A nanobody against the glycine cleavage system H protein

The target is the glycine cleavage system H protein from Bacillota: MAVEQPQQWRVPEDRRYDDRHQWYLLIGSTVTVGITDYTQDTAGDILYLSVPRVGARIQAGEPMGSVESGKWVGQIYAPFDGVVVDANPRVEEDPQLLNRDPYGAGWICKIRPNRSEDVHRLLSPREYQALLLSLAAGSAH

The starting nanobody, numbered sequentially along its chain, is: QLQLVESGGGLVQAGGSMRLSCAASRNSFFIYMGWHRQAPGKQRELVAKIGSYTIEYADSVKGRFTISRDNTKNTVYLQMNSLKVEDTAVYYCAALSGDDAKQYWGQGTQVTVSS

Here is the predicted structure of the unmutated complex.
Amino acid sequence: MAVEQPQQWRVPEDRRYDDRHQWYLLIGSTVTVGITDYTQDTAGDILYLSVPRVGARIQAGEPMGSVESGKWVGQIYAPFDGVVVDANPRVEEDPQLLNRDPYGAGWICKIRPNRSEDVHRLLSPREYQALLLSLAAGSAH
Amino acid sequence: QLQLVESGGGLVQAGGSMRLSCAASRNSFFIYMGWHRQAPGKQRELVAKIGSYTIEYADSVKGRFTISRDNTKNTVYLQMNSLKVEDTAVYYCAALSGDDAKQYWGQGTQVTVSS
């Protein structure tokens, strides 16, 4: 007999989120980007990750990387216009770091937004929790 | 109290088109807005949902229905093309408010597709 862990996904309170299930941590003028616990859990074991190139210009809504598991292929999207200023070499070498530590060592890239006010369009932890609850209430969507 | 008001439903022939609208009674930040439908004897199902960056459609309506929103009017639209008898249902507007983290529903509007 197995006792299942609760299927609630963790939502740290120190960062912001979007409806693509990416997280964003603002420190100074730089935003660190990763995937949420929801994404890593629903994707399963991540096998391949393409990180954005340092120095790349990004536009809001454009893909800037990709994530692949055995059952899912997804894009990493730019949240707003900006420039990639750092990329995590460890997640390319060990993509399952996104499964083990999505909010820490599993960070994907850091960006500098063109307009600092664009960060305000991101969801708070409470708003993201509400989104996740609506997905559970909508019956596994 | 926040209310969602649907309009645009009615009777249409198969193969025809119809546009639904849903307006929120006041300005609010909506994490998403969308449409669900419930056919007689069936469970309510998602039709389409639009957030800040994402759009989602039920498989049964992909390529035929288009969701859009006008944030300046707090209004969401559903353009329904190539309608089938199977699309007959009550269509409900839904919105998740970021201001209070609650999901709101409209009263529904009937769409009837005749052969």
């Amino acid at each position: 007999m197995a006792v299942e862990q609760p299927q609630q996904w963790r939502v740290p309170e120190d960062r912001r989120y979007d409806d693509r299930h990416q997280w964003y941590l603002l420190i100074g003028s730089t935003v660190t980007v990763g995937i949420t616990d929801y994404t890593q859990d629903t994707a399963g074991d991540i096998l391949y990750l393409s990180v954005p190139r340092v120095g790349a210009r990004i536009q809001a809504g454009e893909p800037m990387g990709s994530v692949e598991s055995g059952k899912w292929v997804g894009q990493i999207y730019a949240p707003f216009d900006g420039v990639v200023v750092d990329a995590n070499p460890r997640v390319e070498e060990d993509p399952q770091l996104l499964n083990r530590d999505p909010y820490g060592a599993g960070w994907i890239c850091k960006i500098r937004p063109n307009r600092s006010e664009d960060v305000h369009r991101l969801l708070s932890p409470r708003e993201y929790q509400a989104l996740l609850l609506s997905l559970a209430a909508g019956s596994a969507h | 109290q926040l209310q969602l008001v649907e309009s645009g439903g009615g009777l249409v022939q198969a193969g025809g088109s119809m546009r639904l609208s849903c307006a929120a009674s006041r300005n609010s930040f909506f994490i998403y807005m969308g449409w669900h439908r419930q056919a007689p004897g069936k469970q309510r199902e998602l039709v389409a949902k639009i957030g800040s960056y994402t759009i989602e459609y039920a498989d049964s309506v992909k390529g035929r229905f288009t969701i859009s929103r006008d944030n300046t009017k707090n209004t969401v639209y559903l353009q329904m093309n190539s309608l089938k008898v199977e699309d007959t249902a009550v269509y409900y507007c839904a919105a998740l408010s970021g201001d209070d983290a609650k999901q709101y529903w409209g009263q529904g509007t009937q769409v009837t597709v005749s052969s």

All structures and outcomes here are computed predictions, and none has been confirmed by experiment.

The first candidate changes G to H at position 51, in CDR2, and is predicted to bind less well than the parent sequence. The glycine lies at the edge of target D19, and with histidine the binder cannot be placed reliably. There may be little room for a side chain here.

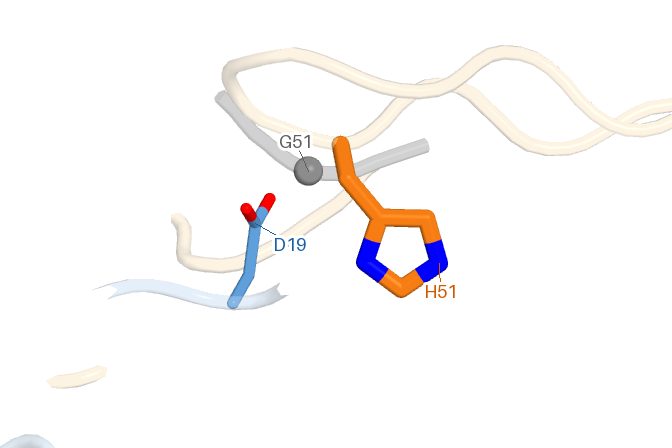
G to H at position 51, with the old residue in gray, the new one in orange and target D19 in blue. In every panel, a dashed line is a polar contact in that particular model; the discussion ignores those that don't recur across predictions.

S to R at position 52 is predicted to weaken binding. The serine takes part in a backbone hydrogen bond with target D19. The arginine candidate has no dependable binding geometry, so its contacts cannot explain the loss.

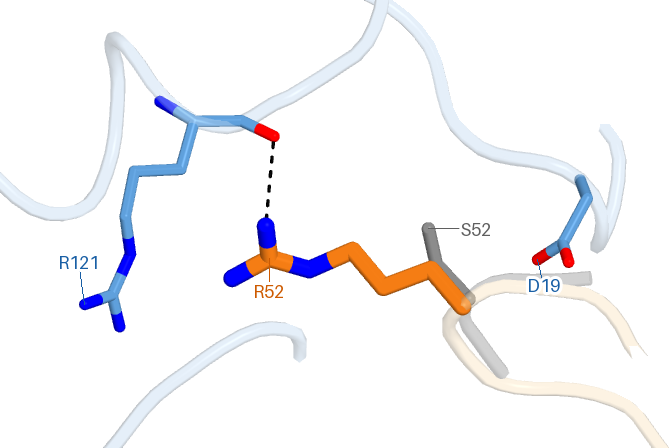
S to R at position 52, with target D19 and R121.

With Y to W at position 53, T to S at position 54 and A to L at position 101, binding is expected to be better. In CDR2, W53 keeps the backbone hydrogen bond to target D19, adds one to R20 and reaches A60 and G61, while giving up tyrosine's contact with D18 and bond to the P79 backbone. S54 preserves threonine's hydrogen bonds to target D19. In CDR3, L101 rests against target R126, E127 and A130, a helical surface that alanine only grazes. The larger side chains plausibly bury more surface, though no single mutation can be credited. This candidate becomes the parent sequence.

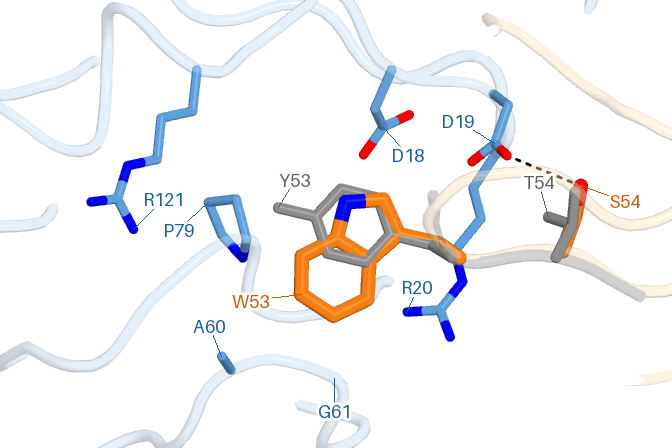
Y to W at position 53 and T to S at position 54, with target D18, D19, R20, A60, G61 and P79.

The candidate with Y to R at position 32, in CDR1, has a much lower predicted affinity than the parent sequence. Tyrosine lies against target L131 and S134, whereas arginine leaves the complex uncertain. A flexible, charged chain is probably a poor substitute for a ring on this helix.

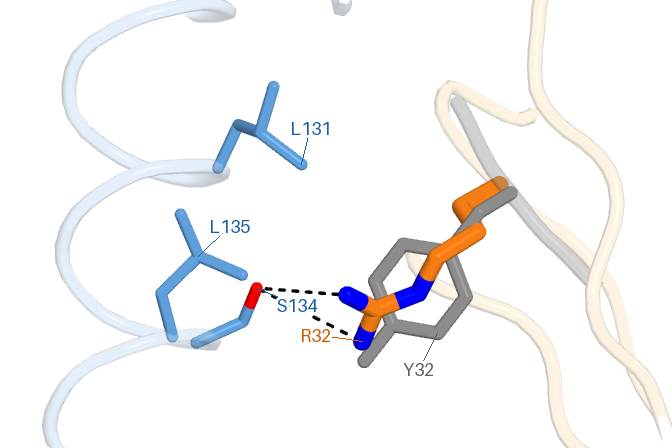
Y to R at position 32, with target L131, S134 and L135.

Versus the parent sequence, the candidate with G to N at position 51 is modelled as a far weaker binder. Glycine's marginal contact with target D19 gives way to an unresolved interface. Since histidine also fares badly, the loop may depend on glycine's small size or backbone freedom.

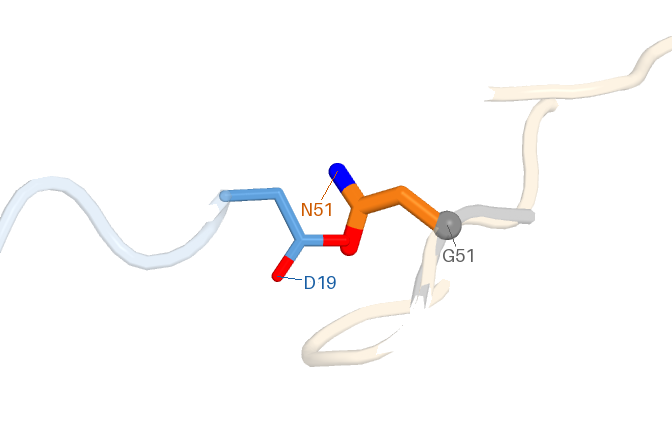
G to N at position 51, overlaid on the parent's pose beside target D19.

Together, F to P at position 29, I to L at position 31 and L to R at position 96 greatly weaken the predicted association. In the parent sequence, F29 meets target L123, I31 spans target L123, E127 and L131, and L96 meets target A130. The candidate finds no reliable placement. Disrupted nonpolar packing is a likely cause, but the mutations cannot be separated.

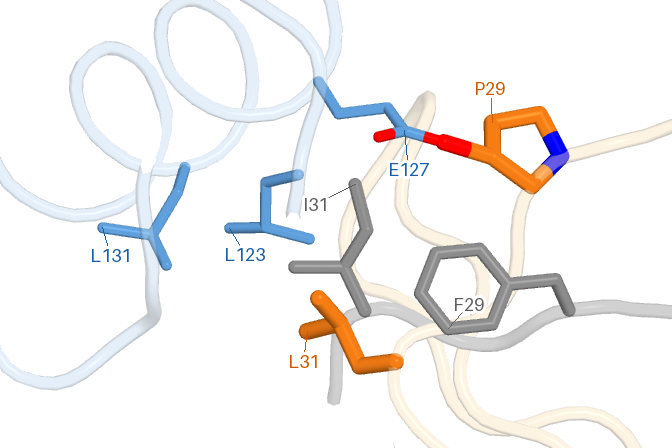
I to L at position 31 and F to P at position 29, with target L123, E127 and L131.

G to D at position 98, in CDR3, is expected to make the binder far inferior to the parent sequence. Glycine just brushes target E127, and the aspartate candidate has no well-defined complex. Repulsion between carboxylates may add to a more general cost of replacing this glycine.

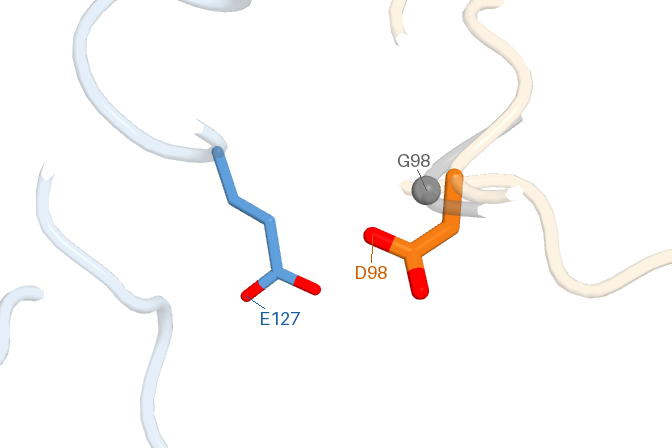
G to D at position 98, with target E127.

I to V at position 31 is predicted to weaken binding sharply. Isoleucine bridges target L123, E127 and L131, and with valine the binding geometry becomes uncertain. Valine is only one carbon smaller, which suggests that this patch needs isoleucine's full reach.

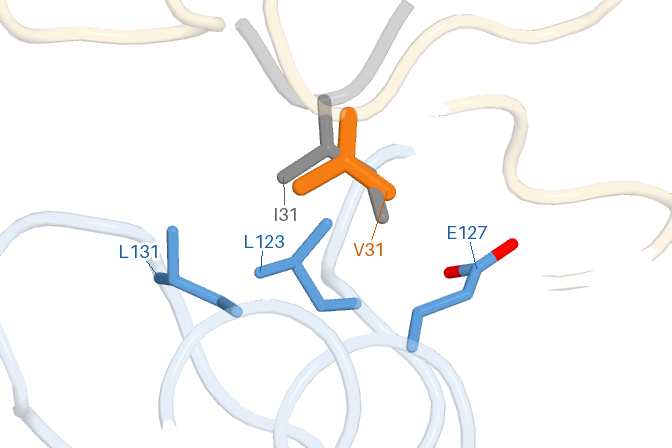
I to V at position 31, with target L123, E127 and L131.

If L is changed to R at position 101, binding is expected to be much poorer. Leucine covers target R126, E127 and A130, while arginine yields no trustworthy arrangement. Although it could in principle pair with target E127, lost nonpolar packing and the nearby charge of R126 may count for more.

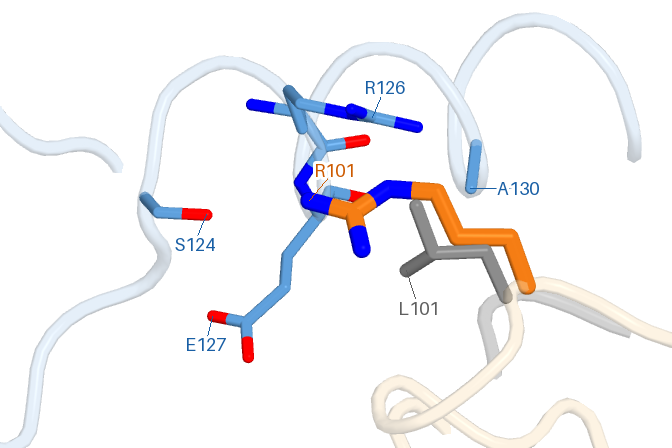
L to R at position 101, overlaid on the parent's pose beside target S124, R126, E127 and A130.

For L to I at position 96, in CDR3, computed affinity is far below that of the parent sequence. Leucine sits against target A130, and its isomer leaves the interface unresolved. Both are hydrophobic, so shape probably matters: isoleucine branches closer to the backbone.

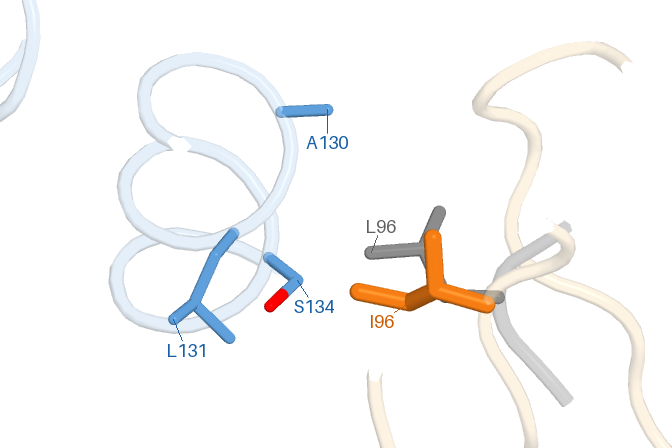
L to I at position 96, with target A130, L131 and S134.

The candidate with G to Y at position 98 is predicted to be a much weaker binder than the parent sequence. No dependable contacts replace glycine's light touch on target E127. Tyrosine is neutral, so charge alone cannot explain this position, and crowding or altered loop shape seems likely.

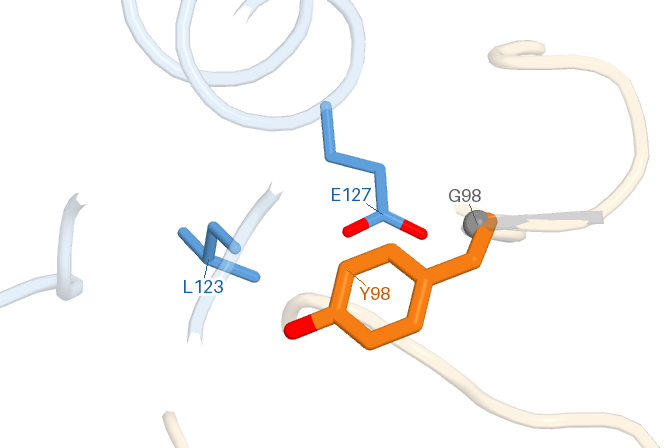
G to Y at position 98, overlaid on the parent's pose beside target L123 and E127.

Relative to the parent sequence, F to V at position 29, in CDR1, weakens the modelled association. Phenylalanine reaches target L123, but the shorter valine makes no consistent contact. The backbone hydrogen bond between binder S54 and target D19 also disappears, suggesting a shift that extends to CDR2.

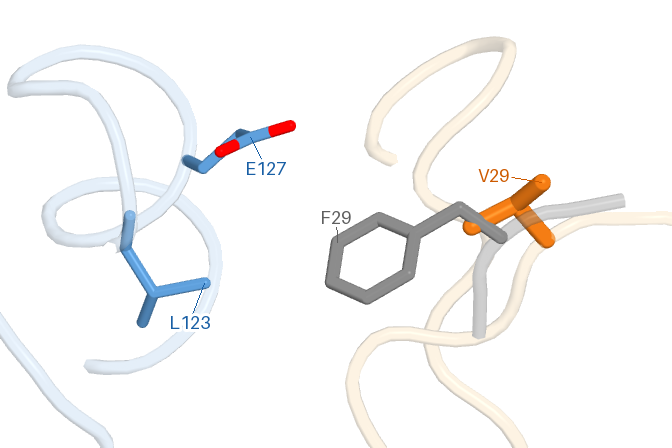
F to V at position 29, with target L123 and E127.

Y to W at position 32 is expected to make the binder far superior to the parent sequence. Where tyrosine leans on target L131 and S134, tryptophan concentrates on S134, both lying against it and hydrogen bonding to it. The indole offers a broad face and an NH donor, which may suit this serine especially well. The mutation is carried forward.

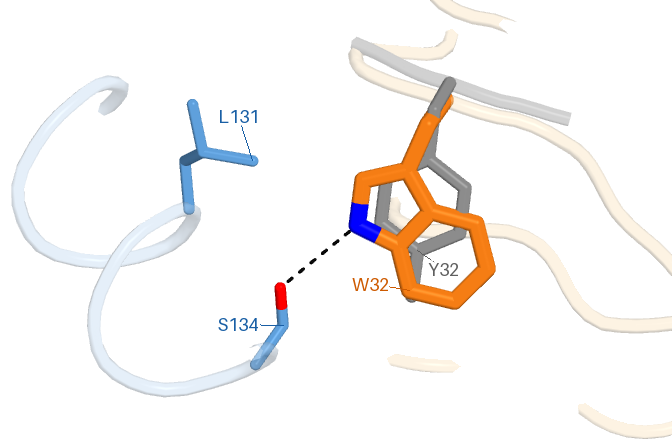
Y to W at position 32, with target L131 and S134.

W to K at position 53 is predicted to weaken binding. Lysine makes backbone hydrogen bonds with target D19 and R20, contacts D18 and R20, and bonds to the P79 backbone, but loses tryptophan's contact with A60 and G61. Added polar contacts apparently do not make up for the large ring.

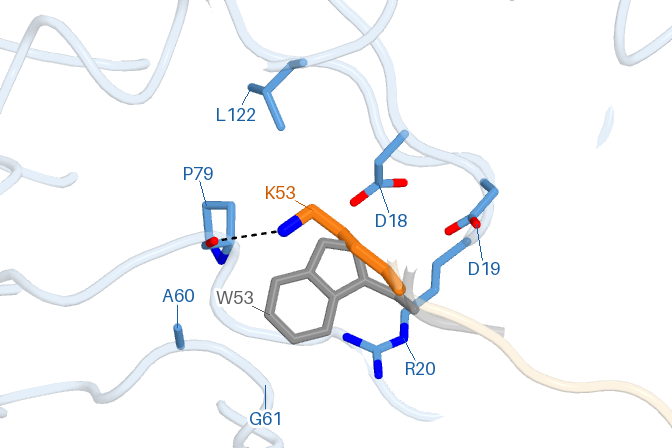
W to K at position 53, with target D18, D19, R20, A60, G61 and P79.

If G is changed to H at position 98, binding is expected to be poorer. Histidine turns a glancing approach to target E127 into close contact and a hydrogen bond, yet binder F29 loses its hold on target L123. The local gain may come at the expense of the overall fit, and glycine stays.

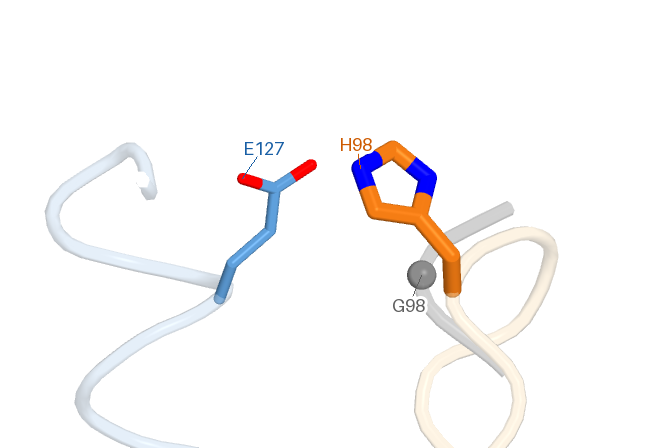
G to H at position 98, with target E127.

S to R at position 52, now made in the current parent sequence, gives a higher predicted affinity and is kept. Arginine retains the backbone hydrogen bond to target D19 and extends to bond with the backbone of target R121. Binder W53 moves from target A60 and G61 onto D18, D19 and L122, while binder F29 loses contact with target L123. The same mutation is unfavorable in the starting nanobody, so its value depends on the intervening changes. Neighboring W53 and S54 may help accommodate it, though no candidate isolates their role.

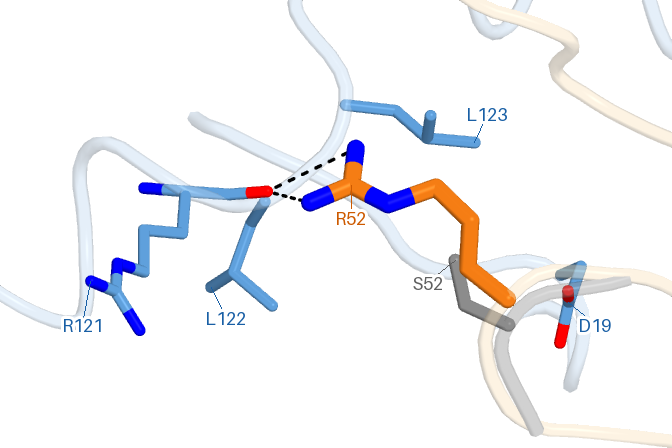
S to R at position 52, with target D19, R121, L122 and L123.

The best design combines W32, R52, W53, S54 and L101. Its interface is modelled with confidence, and it is predicted to bind far better than the starting nanobody.

Its sequence is: QLQLVESGGGLVQAGGSMRLSCAASRNSFFIWMGWHRQAPGKQRELVAKIGRWSIEYADSVKGRFTISRDNTKNTVYLQMNSLKVEDTAVYYCAALSGDDLKQYWGQGTQVTVSS

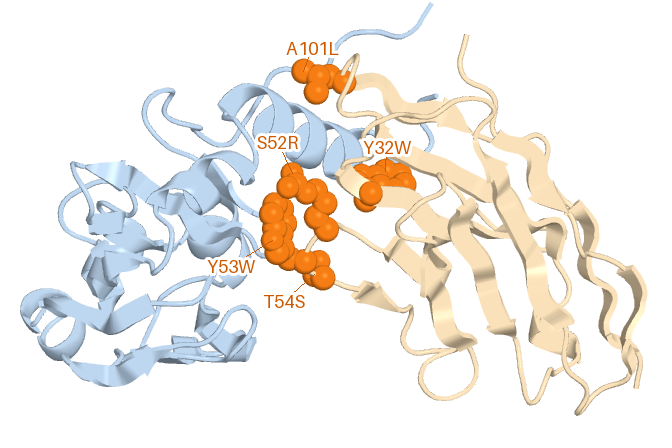
The final complex, with the target in pale blue, the binder in pale orange and the side chains that differ from the start as orange spheres.

The predictions favor a binder that engages two regions of this target. Around target D19, binder positions 52 to 54 supply backbone hydrogen bonds, with a large aromatic at 53 and a small hydroxyl side chain at 54. Arginine at 52 can add a bond to the target's R121 backbone, but helps only in a suitable sequence context. Along the target helix from R126 to S134, the preference is for precisely shaped hydrophobic side chains: isoleucine at binder position 31, leucine at 96 and 101, and tryptophan at 32, which also hydrogen bonds to target S134.

The predictions disfavor replacing the glycines at binder positions 51 and 98, shortening the side chains at 29 and 31, changing the branching at 96, and placing positive charge at 32, 53 or 101. An extra hydrogen bond does not by itself improve predicted binding, and has to be weighed against the fit of the whole interface.